# A nanobody against a ribonuclease P protein, swap by swap

Our target is the protein component of ribonuclease P, the enzyme that trims transfer RNA precursors, from Parcubacteria group bacterium ADurb.Bin016.

Here is its sequence, which may cover just one domain: MLKKQYHLTKKKDFNRLFKAAETKYYGKLIGVRVVTNGLNYNRFGFIVSRRYCRLATERNLIKRRLASIVKENLCKMVKGYDIVIVVIAPYSLLKFDDLQQELIKAWKKLKLIV

And here is our starting nanobody: QVQLQESGGGLVQAGGSLRLSCAASGGTENLYIFAWFRQAPGKAREFAAGILSIFNITDYEDSVKGRFTISRDNAKNTMYLQMNSLKPEDTAVYYCAAGDFSGSDDFSRRELYDYWGKGTQVTVSS

Here is the predicted structure of the unmutated complex.
């Protein structure tokens, strides 16, 4: 379980990320946007919309899978970033291993994992 | 102050099309979530379509899927609703709405939208 301190929840933090987000990745399953945050840890926002996951149970499951992948990799990540991860593929394609593979690929491309 | 102005409503025969526009002005830099809601006579205002503009992610109420298309032109600060294959049950006042994004995954919630237009009447005759 990803601790609460690692979550983005405030409108102003999303707005700042959206205005400043020059570093981004768009793949087959997910998009990622990143901005510096001035903290000594990373914060994560997960967007799993009804467009791609119709049921609330589906959206919650995918958020849990993404959070689990983040938790597994926290110690390996460069710190000081706000990160938004957005699902851009339908629920049936969002298997754990595929999400993990694409997130790690995105983080390497964004230089968040060395 | 943000102001939203709808246009493009009117009378159309069943099976026809209309395109609604929602022009936004006055401090729109932080607006990233946009929606159309509609209110039929004697009914509650209900979600029709929404868009998270930064990711171009859209969502639709089931009864309009495949017939309605929401889009946004960021350069013009204008949101559109293309409505095809219109039915008499689509008759309603259509309201555009806009707000900051706070991480919600359900664009149908009215609480997400801080700004609302006055509405435009769409009437679909049989």

The site has a hydrophobic patch, where helical Phe14 and Phe18 meet strand residues Tyr26, Ile47, Val84 and Val86. Around it lie the target's basic residues, including Lys11, Lys19, Arg33, Arg50, Arg51, Arg59 and Lys63. Numbering runs sequentially along each chain, with no antibody scheme.

Every structure and every effect on binding you will meet is computed, not measured. In each round, a script makes one or more swaps in the best design so far, the incumbent, and we compare the two.

## Round 1: I54V/D114L

This pair ranks better and becomes the incumbent. In the binder's CDR2, Val54 does what isoleucine did, resting against the target's Phe18 and Arg33 and keeping a backbone hydrogen bond to Arg33. In CDR3, Leu114 gives up the aspartate's salt bridge to target Lys11 and finds no lasting partner. Elsewhere, binder Asp105 gains a hydrogen bond to the backbone of target Val48. These contacts don't clearly explain the gain, and we can't credit either swap alone.

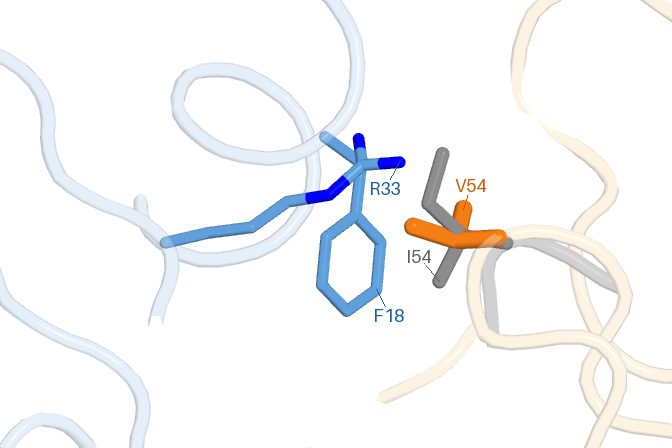
I54V beside Phe18 and Arg33, with the old side chain gray, the new one orange and the target's residues blue. Here and below, any dashes link polar atoms that lie close in one sampled model; the text goes by what most predictions agree on, which may be fewer bonds.

## Round 2: L52I/T58V

Together, these swaps are expected to hurt, so we drop them. In the incumbent's CDR2, Leu52 leans on target Ile47, and Thr58 hydrogen-bonds to target Arg51. The variant can't be placed reliably, so we have only chemistry to go on. Valine lacks threonine's hydroxyl, and isoleucine branches closer to the backbone than leucine. Either difference could matter.

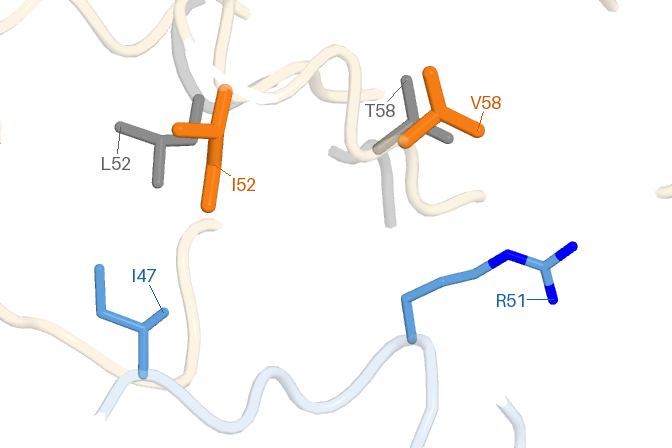
L52I and T58V near the target's Ile47 and Arg51.

## Round 3: N30R/S102R

Predicted affinity decreases, and the incumbent stays. Asn30, in the binder's CDR1, touches target Asn15 and hydrogen-bonds to Lys19; arginine makes only a backbone hydrogen bond to Asn15. In CDR3, Arg102 lies against target Lys11, as serine did. Notice that both swaps bring positive charge toward lysines, which plausibly contributes to the loss.

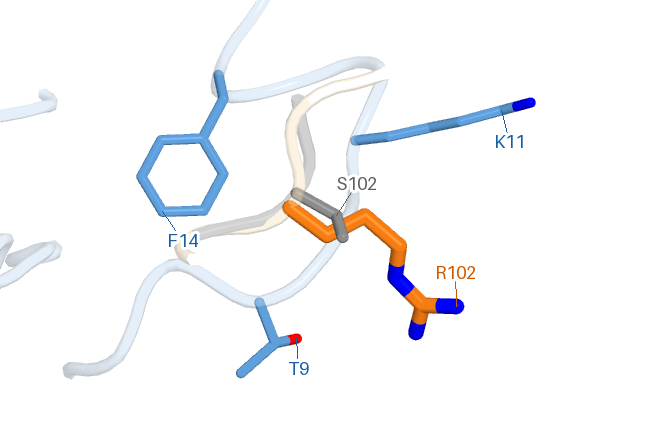
S102R with the target's Thr9, Lys11 and Phe14.

## Round 4: I57E

This single swap ranks far worse and is discarded. Ile57, in the binder's CDR2, only grazes the target's Ser49, Tyr52, Val86 and Val87, and the glutamate variant has no trustworthy docked position. You might expect a basic target to welcome an acid, but these particular neighbors are uncharged and largely nonpolar. I infer that a carboxylate here loses water without gaining a partner.

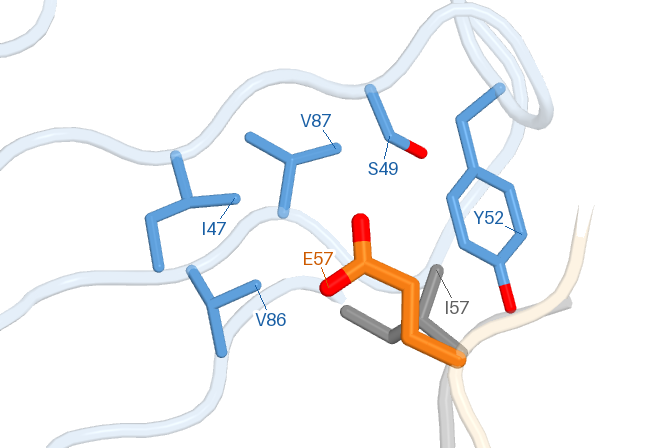
I57E, laid onto the earlier design's pose, among the target's Ile47, Ser49, Tyr52, Val86 and Val87.

## Round 5: F55V/D100Y

The combination is predicted to be harmful, so we leave it behind. Phe55, in the binder's CDR2, nestles among the target's Phe18, Tyr26, Arg33, Ile47, Val84 and Val86. The much smaller valine reaches only Arg33. In CDR3, Tyr100 still touches target Lys11 but can't form the aspartate's salt bridge. Vacating the hydrophobic patch looks like the likelier cause, though the pair doesn't separate the two effects.

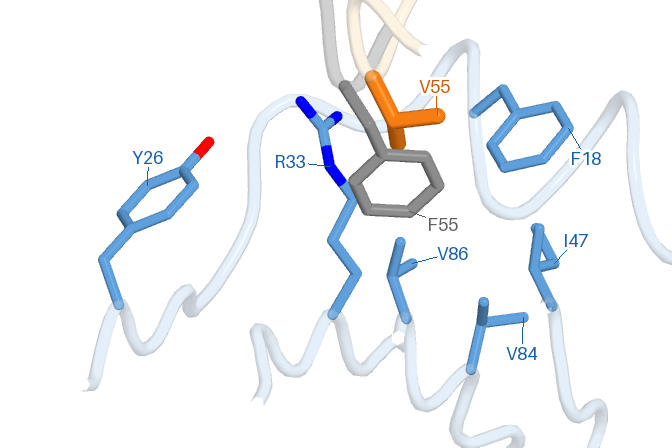
F55V amid the target's Phe18, Tyr26, Arg33, Ile47, Val84 and Val86.

## Round 6: F101W

Tryptophan ranks worse here, and we keep phenylalanine. Both rings, in the binder's CDR3, meet the target's Phe14, Phe18 and Ile47. The losses appear elsewhere: binder Asn30 leaves target Asn15, binder Asp59 loses a salt bridge to target Arg54, and binder Asp105 loses its bond to target Val48. Perhaps the larger ring nudges the nanobody out of its seat.

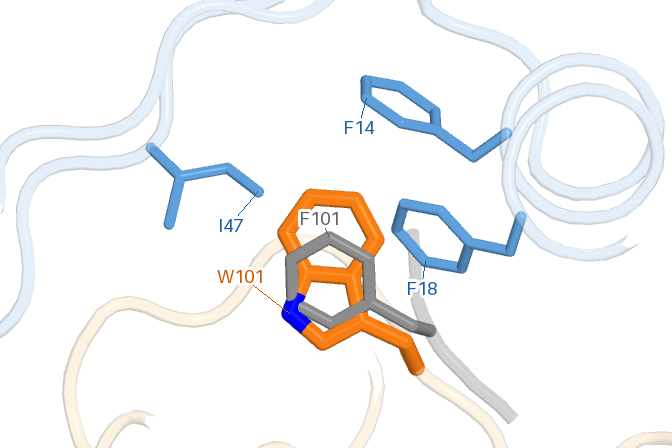
F101W against the target's Phe14, Phe18 and Ile47.

## Round 7: D100P/S102D

Predicted affinity is about unchanged, and the incumbent stands. Both CDR3 positions still touch target Lys11, but proline drops the salt bridge and Asp102 doesn't replace it. Binder Phe101 gains a backbone hydrogen bond to target Asn15, while binder Asn30 and Leu52 lose their contacts. Gains and losses may cancel, and the bridge to Lys11 appears dispensable.

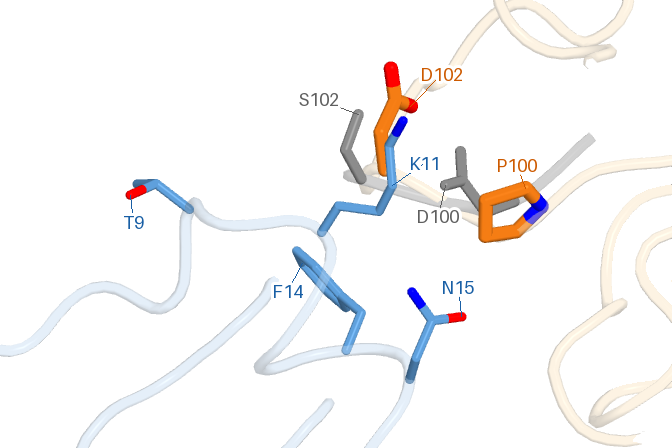
D100P and S102D near the target's Thr9, Lys11, Phe14 and Asn15.

## Round 8: D105Y

This swap is expected to hurt badly, and we reject it. Look at what Asp105 does in the incumbent's CDR3: it forms a salt bridge with target Lys63, sits against Val48 and Arg59, and hydrogen-bonds to the backbones of Val48 and Arg50. With tyrosine, no dependable complex emerges. A bulky neutral ring is presumably a poor substitute for a compact acid among these positive charges.

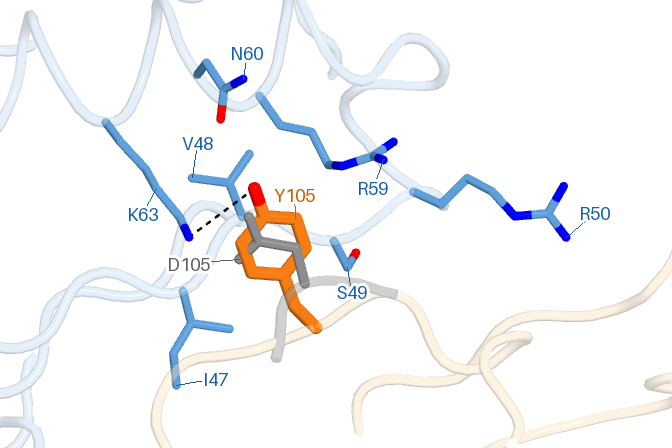
D105Y with target residues including Val48, Arg50, Arg59 and Lys63.

## Round 9: S102N/F107W

Predicted affinity increases sharply, giving us a new incumbent. Both swaps are in the binder's CDR3. Ser102 rested against target Lys11, whereas asparagine only brushes Thr9, Lys11 and Phe14. Phe107 hardly reached target Ser49, and tryptophan now settles against it. The broader ring may cover that surface better, but neither swap is isolated. Since a few contacts also disappear elsewhere, the size of the gain remains unexplained.

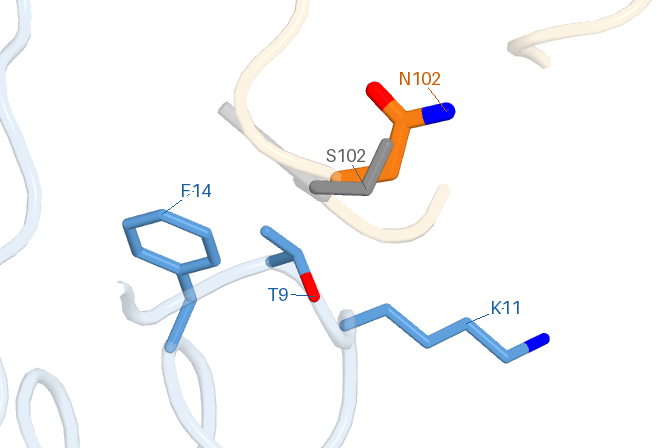
S102N beside the target's Thr9, Lys11 and Phe14.

## Round 10: D100E

The swap is predicted to be helpful, and we carry it forward. Binder Asp100 formed a salt bridge with target Lys11; glutamate, one methylene longer, hydrogen-bonds to target Asn15 instead. Meanwhile the binder's Glu29, Asn30 and Asn102 come into contact with the target's Lys19, Asn15 and Lys11, respectively. The extra reach seems to let both loops sit more snugly along this helix.

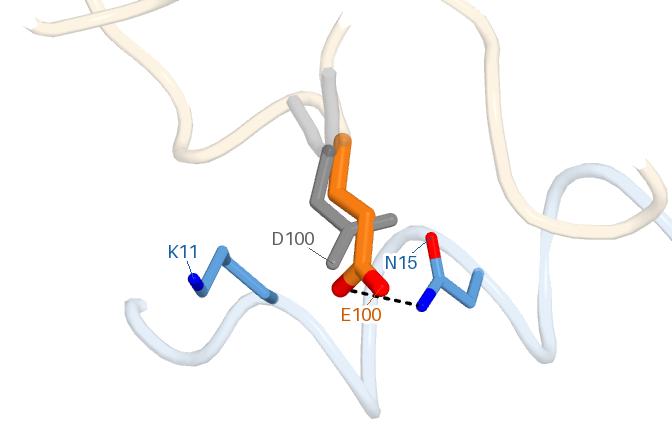
D100E with the target's Lys11 and Asn15.

## Round 11: S53T/E111D

These swaps are predicted to be harmless, but they bring no gain and aren't kept. Neither binder position, 53 in CDR2 or 111 in CDR3, holds a consistent contact with the target before or after. That fits conservative changes away from the contact surface.

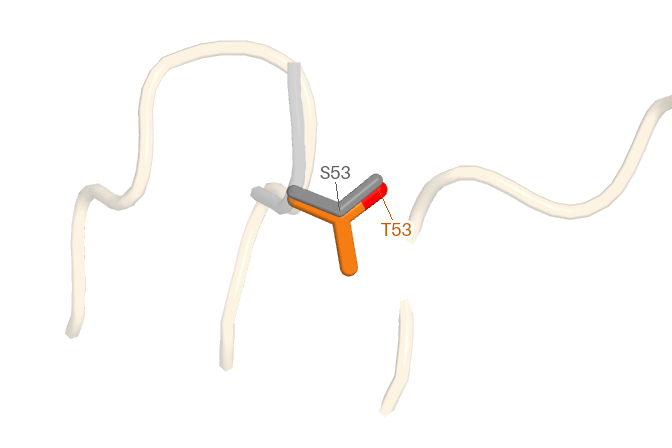
S53T, with no target residue close enough to draw.

## Round 12: G103N/D105Q

The variant ranks far worse and is set aside. In the binder's CDR3, Gly103 only skimmed target Phe14; asparagine presses against it and hydrogen-bonds to the backbone of Phe46. Gln105 stays near the target's Arg59 and Lys63 and makes a backbone bond with Arg50, but both of the aspartate's salt bridges vanish. Given round 8, I suspect the lost charge, although replacing a flexible glycine could also strain the loop.

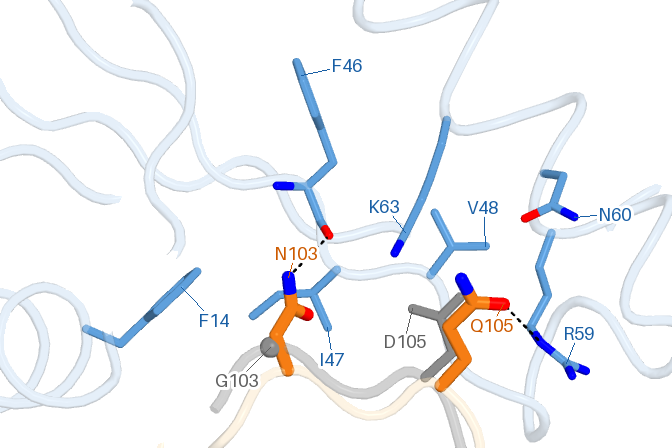
G103N and D105Q with target residues including Phe14, Phe46, Arg59 and Lys63.

## Round 13: S53T/L112D

This pair ranks about level, so the incumbent remains. Neither binder position 53 nor CDR3 position 112 engages the target steadily with either side chain. Elsewhere, binder Glu100 loses its bond to target Asn15, and binder Asp105 trades its bridge to target Arg59 for a backbone bond with Val48, with no evident net effect.

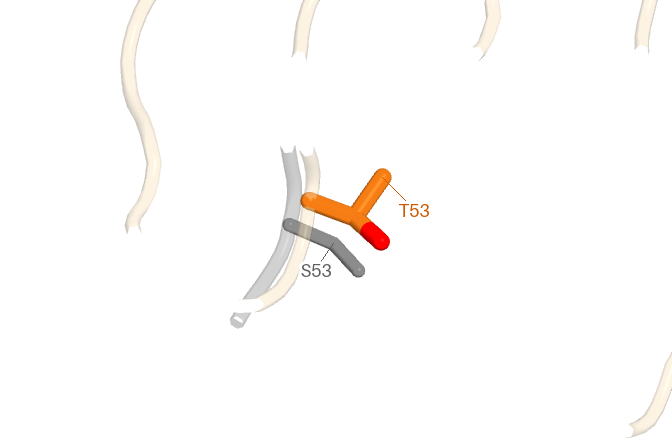
S53T, with no target residue within drawing range.

## Round 14: L112D

On its own, L112D is predicted to be neutral, and we don't adopt it. The binder's new aspartate, like the leucine, has no stable target partner, so extra negative charge alone seems to earn nothing. Binder Glu100 again lets go of target Asn15, which cautions us against crediting that bond alone for round 10.

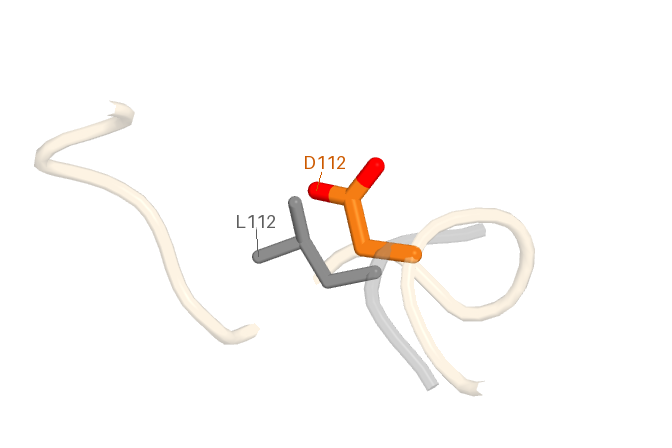
L112D, with no target residue near enough to show.

## Round 15: F55Y/D105M

Predicted affinity decreases steeply, and the incumbent holds. Binder Tyr55 keeps most of phenylalanine's contacts, losing target Val84 and adding a hydrogen bond to Arg33. Binder Met105 abandons the target's Arg59 and Lys63 for Ile47 and Ser49. The whole nanobody shifts, and its Val54 loses the backbone bond to target Arg33. Removing Asp105 is again my main suspect, so we can't judge the tyrosine by itself.

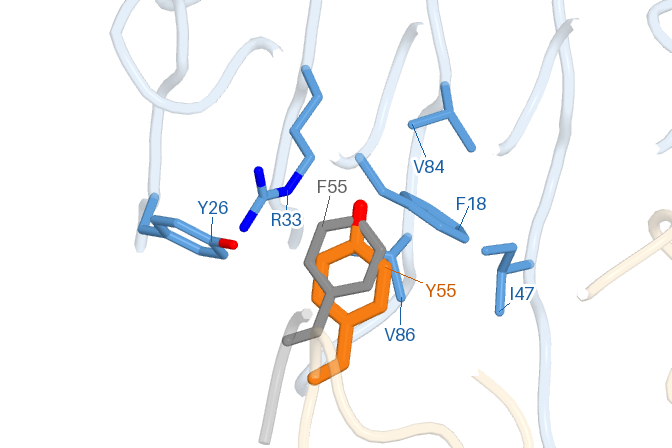
F55Y among the target's Phe18, Tyr26, Arg33, Ile47, Val84 and Val86.

## Round 16: S53T

Alone, S53T leaves predicted affinity essentially where it was, and we keep serine. Neither side chain at this binder position makes a persistent target contact, so the added methyl group apparently has nothing to offer.

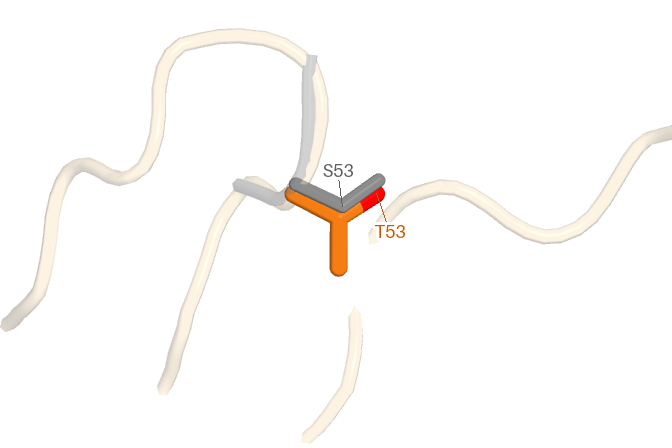
S53T, with no target residue close enough to appear.

## What this target wants from a binder

Our best design is the incumbent from round 10, carrying I54V/D100E/S102N/F107W/D114L. It ranks far better than the start, and its interface is confidently predicted.

Its sequence is: QVQLQESGGGLVQAGGSLRLSCAASGGTENLYIFAWFRQAPGKAREFAAGILSVFNITDYEDSVKGRFTISRDNAKNTMYLQMNSLKPEDTAVYYCAAGEFNGSDDWSRRELYLYWGKGTQVTVSS

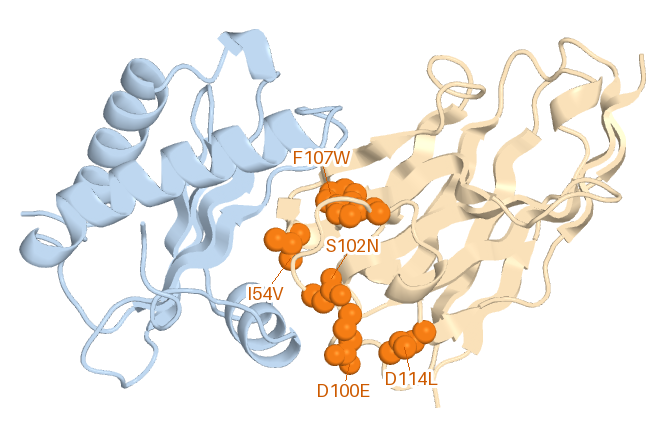
The whole final complex, with the target pale blue, the binder pale orange and the side chains that differ from the start as orange spheres.

So what do the predictions favor? They favor aromatic rings on the hydrophobic patch: binder Phe55 reaching toward the target's Tyr26, Val84 and Val86, and binder Phe101 against Phe14, Phe18 and Ile47. The binder's Leu52, Val54 and Ile57 supply nonpolar support.

They also favor acids with specific partners, above all binder Asp105 facing the target's Arg59 and Lys63. Every variant lacking it ranks far worse. The binder's Asp59 and Asp106 pair with target Arg50 in the final model, though neither is tested by a swap.

At the edges, the preferred binder has Glu100 near target Asn15, Asn102 by Lys11 and Trp107 over Ser49, the last two supported only as a pair. It retains hydrogen bonds from its Asn30 to target Lys19 and its Thr58 to target Arg51.

The predictions argue against removing the binder's acid at 105, putting one at 57 or enlarging Phe101. On the weaker evidence of paired swaps, they also discourage shrinking Phe55 or pointing arginines at the target's lysines. Expect little from binder positions 53, 111 and 112, where the swaps tried make no appreciable difference.